# Designing a minibinder for an Entotheonella McjB domain protein

The target is the microcin J25-processing protein McjB C-terminal domain-containing protein from Entotheonella.

Target sequence: MMSKRQQLLHFWQHPWADQWLFVQAYFGLGLAWVVIHTLPFRWIAARLGECMGHSPDTISPEQARVARRVSWAVRRASGLTPWPSVCLPQAITAKALLRRHRITSTLYLGAAFNESKALMAHVWLRCGPLYVTGGPGHQRYGVVASFAEKE

Starting binder sequence: MSDEEDERLIRRFARRIEDFMGLSPERAARIVRSMRRLMGEENFRRFVRENGHRPAADNASAFFGPGIFDQ

In silico complex, binder last:
């Protein structure tokens, strides 16, 4: 006999809800890739939010559940696209999906030098205490800019 | 080249940041200061000298060069 918690988990694991979020992430990554390569970055930056902005450090348990599902969907889809779905398309896509759920987030642009002294950049997305995209290894990069929705 | 020439290139780079990101001069200057701090003055000046002649670019890969976001 299923507990209330098991019933809620079963409902949230319903295949069509996960499939739809995955489809949104898949084509969102494609759109982000096209936009990044064809439109002025200032147009993109204006839609990311306020420069040097900071979204809240905490979120509700429900917001965290959505953010984890978005993180999963974007990570899974990024491994399956035929185009390169690297850190910038992932962060843009995840941020857009979170915004559709009325959840603010901060996109960070960081920089570091690799072993050959060449400049490297990385983008990651934070929602409350969670790193939705680009989390692993982000500590190697110093923050150059951030973008967050106005509250 | 002289420190004056480097500073002129740095000011040009800052204006490219303004145009590229659609930012005020103050916010673009904050980004440039952050880059100088992170890279160190010598590496930053070298970066600007090597990349300061690039034509104006509208998108991220054209602005930073290929492969910079390969993560």

All structures and binding changes here are computed predictions, and none has been checked by measurement.

## Design 1: F47L and D58I

Q: The binder's Phe47 rests on target Leu119. Its Asp58 touches target Pro40, shares a backbone hydrogen bond with Phe41 and forms a salt bridge with Arg42. What follows if both become aliphatic?

A: The design ranks far worse than the start, which remains the running best. No reliable pose emerges. Isoleucine cannot pair with arginine's charge, a plausible cost, though the lost ring at 47 may also matter.

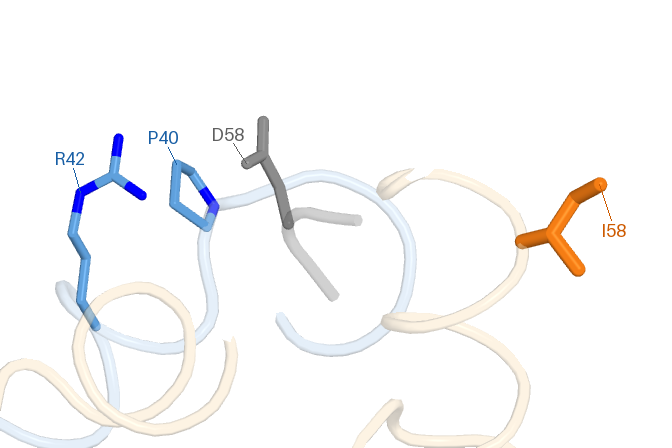
D58I overlaid on the earlier pose near target Pro40 and Arg42, with the old side chain gray, the new one orange and target residues blue. These views use one predicted model apiece and draw its polar contacts as dashes; the text follows the consensus of the predictions, so the two can differ.

## Design 2: N59L and F69Y

Q: Binder Asn59 touches target His37, while binder Phe69 sits among target Cys87, Leu109, Ala121 and Val123. How do leucine and tyrosine fare here?

A: Predicted affinity is lower, and the binder's placement is uncertain. Tyrosine's hydroxyl may suit this nonpolar patch poorly, but its effect cannot be separated from that of N59L.

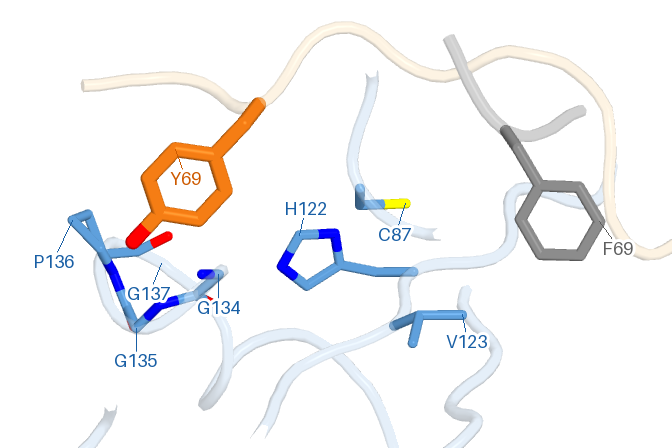
F69Y overlaid on the earlier pose near target Cys87, His122 and Val123.

## Design 3: S61D and F69M

Q: Binder Ser61 only grazes target His37, and binder Phe69 occupies the patch around target Val123. What do an acid and a flexible nonpolar chain do in their places?

A: The pair is predicted to be harmless but brings no advance, so the start stays. Asp61 hydrogen-bonds to target His37, while Met69 merely brushes target Val86. The new bond may offset the lost packing.

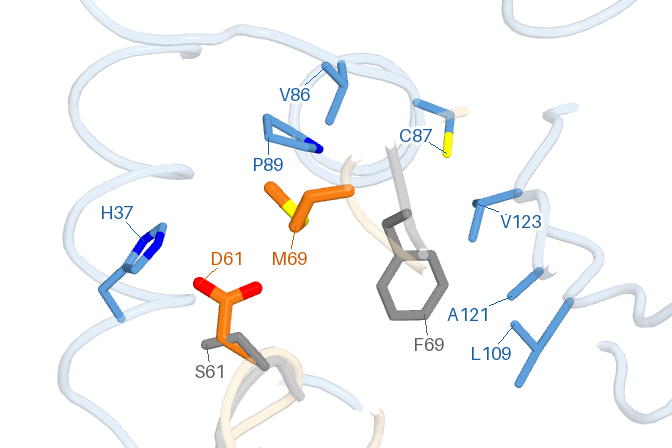
F69M and S61D with target His37, Val86, Cys87 and Val123.

## Design 4: L23E, F47W and D70N

Q: Binder Leu23 contacts target Cys51, binder Phe47 meets target Leu119, and binder Asp70 has no lasting partner. What comes of replacing all three?

A: The combination is predicted to weaken binding and yields no dependable pose. A charge in place of leucine, or tryptophan's bulk, could disturb a nonpolar contact, but the cause is unresolved.

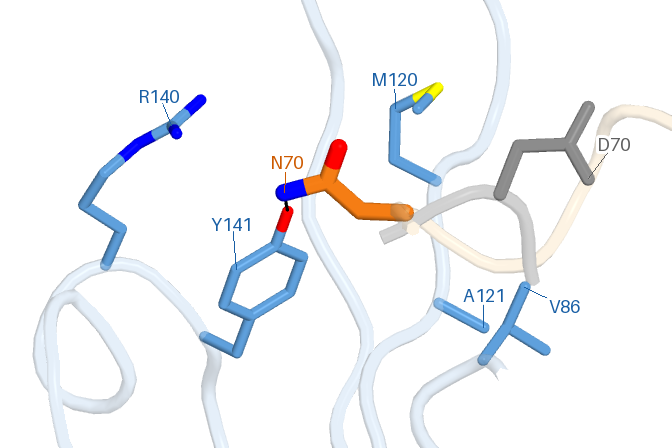
D70N with target Met120, Ala121, Arg140 and Tyr141.

## Design 5: D58I and I68V

Q: Binder Asp58 pairs with target Arg42. Binder Ile68 lies against target Met120 and Ala121, with a backbone hydrogen bond to the latter. What happens with isoleucine at 58 and valine at 68?

A: The modelled interaction gets far weaker, and the complex cannot be placed with confidence. Both designs containing D58I fall sharply, which suggests the aspartate matters, although neither tests it alone.

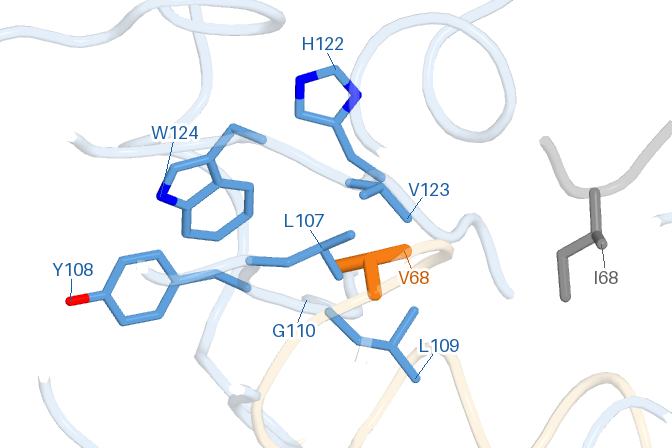
I68V overlaid on the earlier pose near target Leu109, His122 and Val123.

## Design 6: R46E and I68F

Q: Binder Arg46 makes no regular target contact, and binder Ile68 adjoins target Met120 and Ala121. Do a charge reversal and an aromatic ring change the ranking?

A: The design ranks about level with the start and is not kept. Glu46 also lacks a partner. Phe68 contacts target Leu119 and Ala121 and retains the backbone hydrogen bond, which may be why the larger side chain is tolerated.

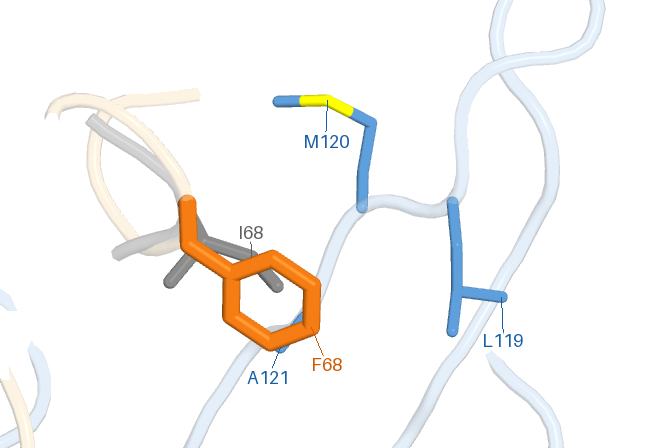
I68F with target Leu119, Met120 and Ala121.

## Design 7: S34A and L38V

Q: In the binder's second helix, Ser34 skims target Val143 and Val144, and Leu38 leans on target Gly142. What is the effect of two smaller side chains?

A: Predicted affinity is far higher, and this becomes the running best, carrying both replacements forward. Ala34 settles against target Val144, and Val38 reaches target Ala111, Gly142 and Val144. Compact nonpolar groups probably let the helix fit more snugly against these strands, though the credit belongs to the pair.

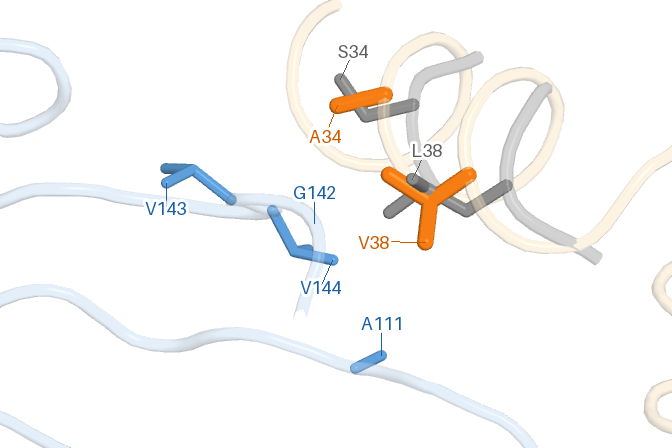
L38V and S34A with target Ala111, Gly142, Val143 and Val144.

## Design 8: N43I and F47M

Q: In the binder's third helix, Asn43 touches target Phe113 and Phe47 touches target Leu119. How do isoleucine and methionine compare?

A: This design ranks worse than the running best. Ile43 still meets target Phe113, but Met47 holds no steady contact, and binder Gln71 leaves target His122. A flexible chain may cover Leu119 less well than a ring does.

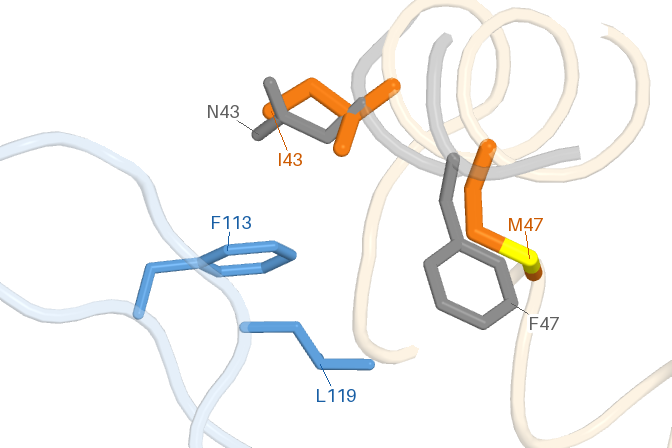
N43I and F47M with target Phe113 and Leu119.

## Design 9: F20A and F64L

Q: Binder Phe20 lies against target Phe41 and shares a backbone hydrogen bond with Arg42, while binder Phe64 lightly touches target Leu109. What happens without these rings?

A: The replacements are predicted to be very harmful, and no trustworthy pose remains. Alanine is probably too small to cover target Phe41, and losing either ring could also loosen the binder's own fold.

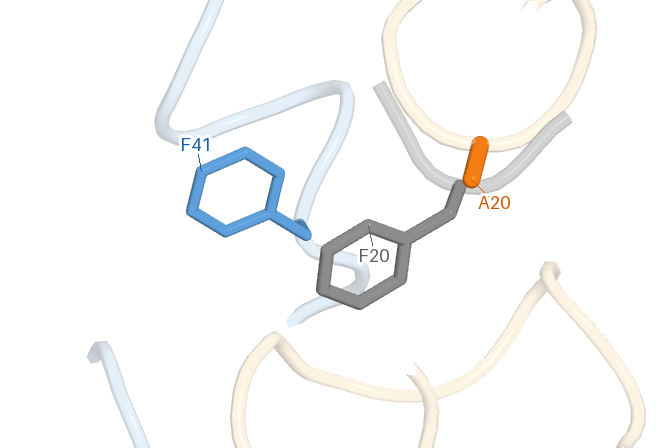
F20A with target Phe41.

## Design 10: F47E and F69Y

Q: Binder Phe47 covers target Leu119, and binder Phe69 meets target Cys87, Leu109, Ala121 and Val123. How does added polarity at both positions play out?

A: The modelled interaction gets weaker. Glu47 still touches target Leu119, while Tyr69 contacts only target Val86 and Cys87. Binder Phe64 gains target Leu109, and binder Asp58 loses target Pro40. Both new side chains plausibly pay a price for bringing polar groups to nonpolar surfaces.

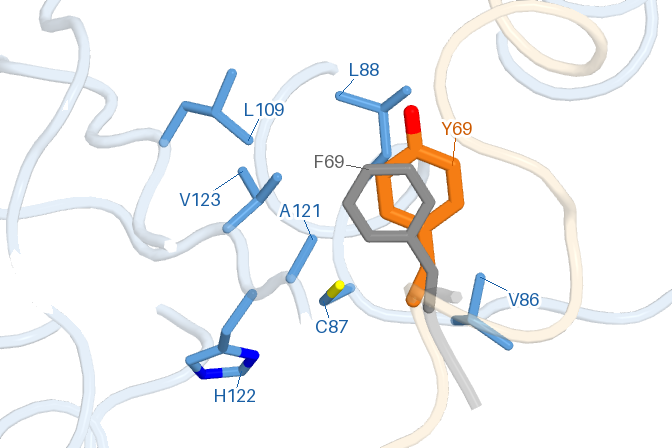
F69Y with target Val86, Cys87, Leu109, Ala121 and Val123.

## Design 11: V38T, N59S and A60T

Q: Binder Val38 fits against target Ala111, Gly142 and Val144. Binder Asn59 touches target His37 and hydrogen-bonds to its backbone, and binder Ala60 meets target Phe41. What if each carries a hydroxyl?

A: Predicted affinity is much lower, with no well-defined pose. Threonine resembles valine in shape, so polarity may be the difficulty at 38, but any of these replacements could contribute.

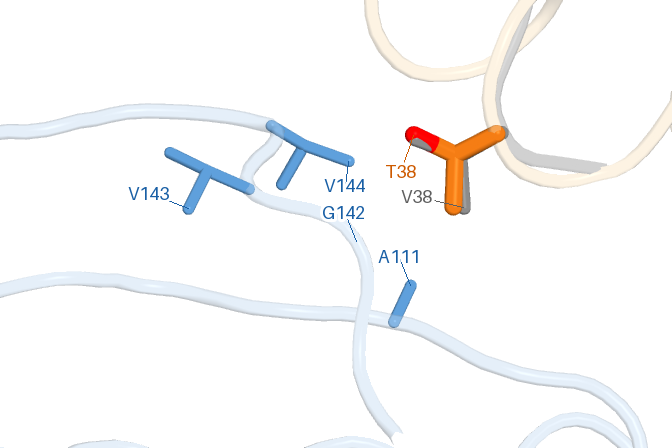
V38T with target Ala111, Gly142, Val143 and Val144.

## Design 12: M21V and R46F

Q: Binder Met21 contacts target Phe41, and binder Arg46 just reaches target Lys117. Where do valine and phenylalanine leave the design?

A: It ranks worse. Val21 touches target Phe41 and Phe147, Phe46 finds no stable partner, and binder Gln71 trades target His122 for Val86. These contacts do not clearly explain the decline.

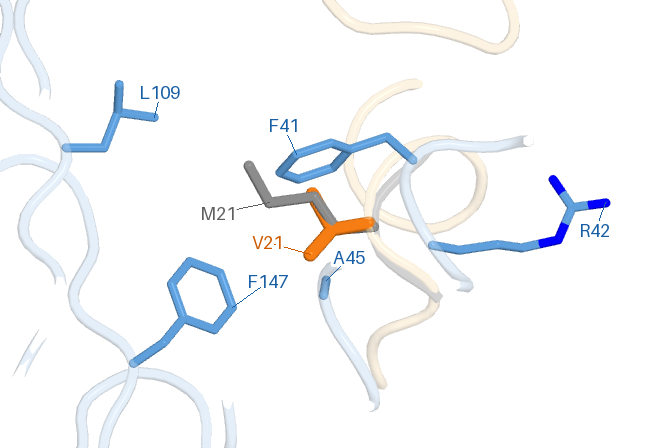
M21V with target Phe41, Leu109 and Phe147.

## Design 13: A60P and S61T

Q: In the binder's fourth helix, Ala60 touches target Phe41 and Ser61 touches target His37. What do proline and threonine bring?

A: Predicted affinity is about unchanged, so design 7 stays the running best. Pro60 keeps the contact with target Phe41, and binder Asp58 recovers the salt bridge to target Arg42 seen at the start. However, binder Thr61 and Asn59 lose their packing with target His37, and binder Gln71 leaves target His122. Gains and losses may cancel.

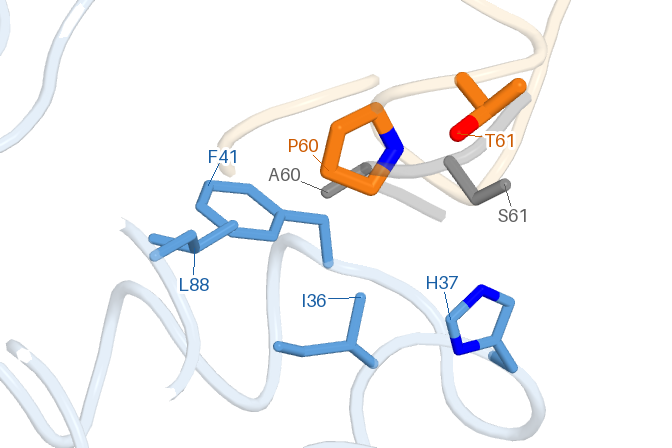
A60P and S61T with target Ile36, His37, Phe41 and Leu88.

## Design 14: A60P and D70R

Q: Binder Ala60 sits against target Phe41, while Asp70, in the binder's tail, has no consistent partner. What does proline at 60 do alongside arginine at 70?

A: The pair is predicted to strengthen binding, and both enter the new running best. Arg70 contacts target His122 and Tyr141 and hydrogen-bonds to His122 and the backbones of Ala121 and Pro136. Pro60 stays on target Phe41, and the Asp58 salt bridge returns. Meanwhile, binder Asn59, Phe69 and Gln71 lose packing with target His37, Leu109 and His122, respectively.

Since the previous design with A60P is neutral, arginine's long reach is the likelier source of the gain, though it is never tested alone.

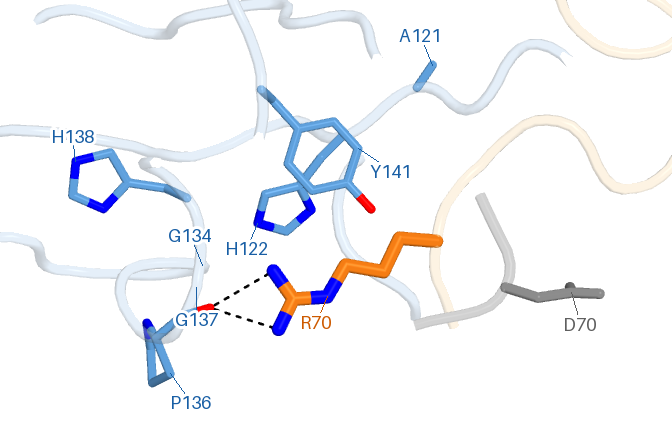
D70R with target Ala121, His122, Pro136 and Tyr141.

## Design 15: D19L and F69Y

Q: Binder Asp19 brushes target Arg42, and binder Phe69 now contacts target Cys87, Ala121 and Val123. How do leucine and tyrosine fare in this setting?

A: The design ranks far worse. Leu19 still only brushes target Arg42, and Tyr69 keeps target Cys87 and Ala121 but loses Val123. Every design with F69Y declines, suggesting an unwelcome hydroxyl, although removing a negative charge near Arg42 may add to this drop.

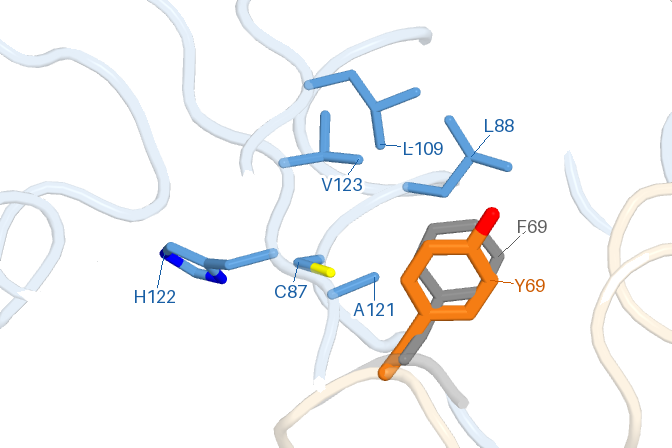
F69Y with target Cys87, Ala121 and Val123.

## Design 16: R27K, F47Y and G52A

Q: Binder Arg27 forms a salt bridge with target Glu50, binder Phe47 rests on target Leu119, and binder Gly52 has no regular target contact. What do these modest replacements add up to?

A: Together they are predicted to be helpful, and all join the running best. Lys27 exchanges the salt bridge for a hydrogen bond to the backbone of target Cys51. Tyr47 stays on target Leu119, and Ala52 has no steady partner. Tyrosine preserves the six-membered ring, and alanine may stiffen its loop, but the contacts do not single out a cause.

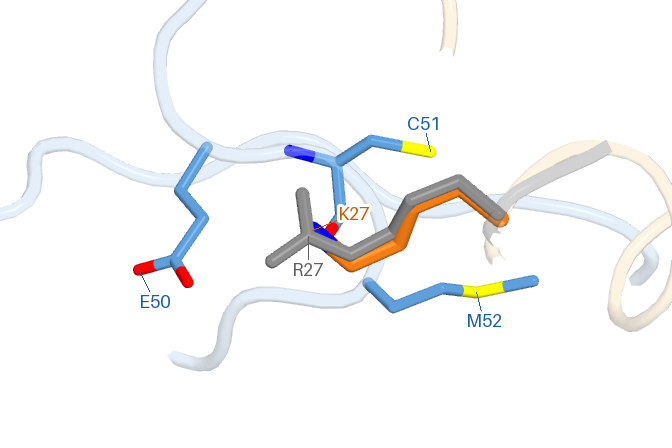
R27K with target Glu50, Cys51 and Met52.

## The resulting binder

Design 16 is the overall best. It carries R27K, S34A, L38V, F47Y, G52A, A60P and D70R, ranks far better than the start and has a confidently predicted interface.

Final binder sequence: MSDEEDERLIRRFARRIEDFMGLSPEKAARIVRAMRRVMGEENFRRYVRENAHRPAADNPSAFFGPGIFRQ

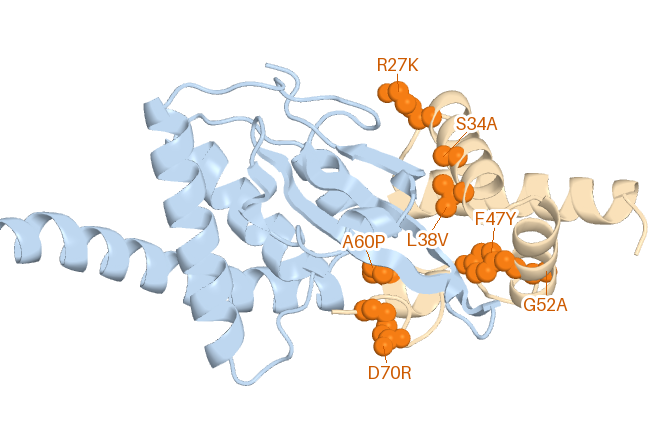
The whole final complex, with the target pale blue, the binder pale orange and side chains that differ from the start shown as orange spheres.

## What this target wants from a binder

The predictions favor compact nonpolar side chains at binder positions 34 and 38, facing target Ala111, Gly142 and Val144. Alanine and valine there give the largest predicted gain. Binder Ile31 and Met35 extend this surface over target Ala145 and Val144, while binder Met39 and Asn43 meet target Phe113. Position 47, against target Leu119, does best with phenylalanine or tyrosine.

Around target Phe41, the models favor nonpolar cover from binder Phe20, Met21 and proline or alanine at 60, with binder Asp58 pairing with target Arg42. Binder Leu23, Lys27 and Arg30 engage the target loop at Cys51 and Met52.

In the binder's tail, isoleucine or phenylalanine suits 68, and phenylalanine is the best-supported choice at 69, facing target Cys87, Leu88, Ala121 and Val123. Binder Ile68 and Arg70 both form backbone hydrogen bonds with target Ala121. Arginine is favored at 70, although its side-chain contacts do not persist in the final model.

The predictions argue most consistently against isoleucine at 58 and tyrosine at 69. They also caution against alanine at 20, threonine at 38, and leucine, methionine, glutamate or tryptophan at 47. Each of these is tried only alongside other replacements, so its individual cost remains an inference.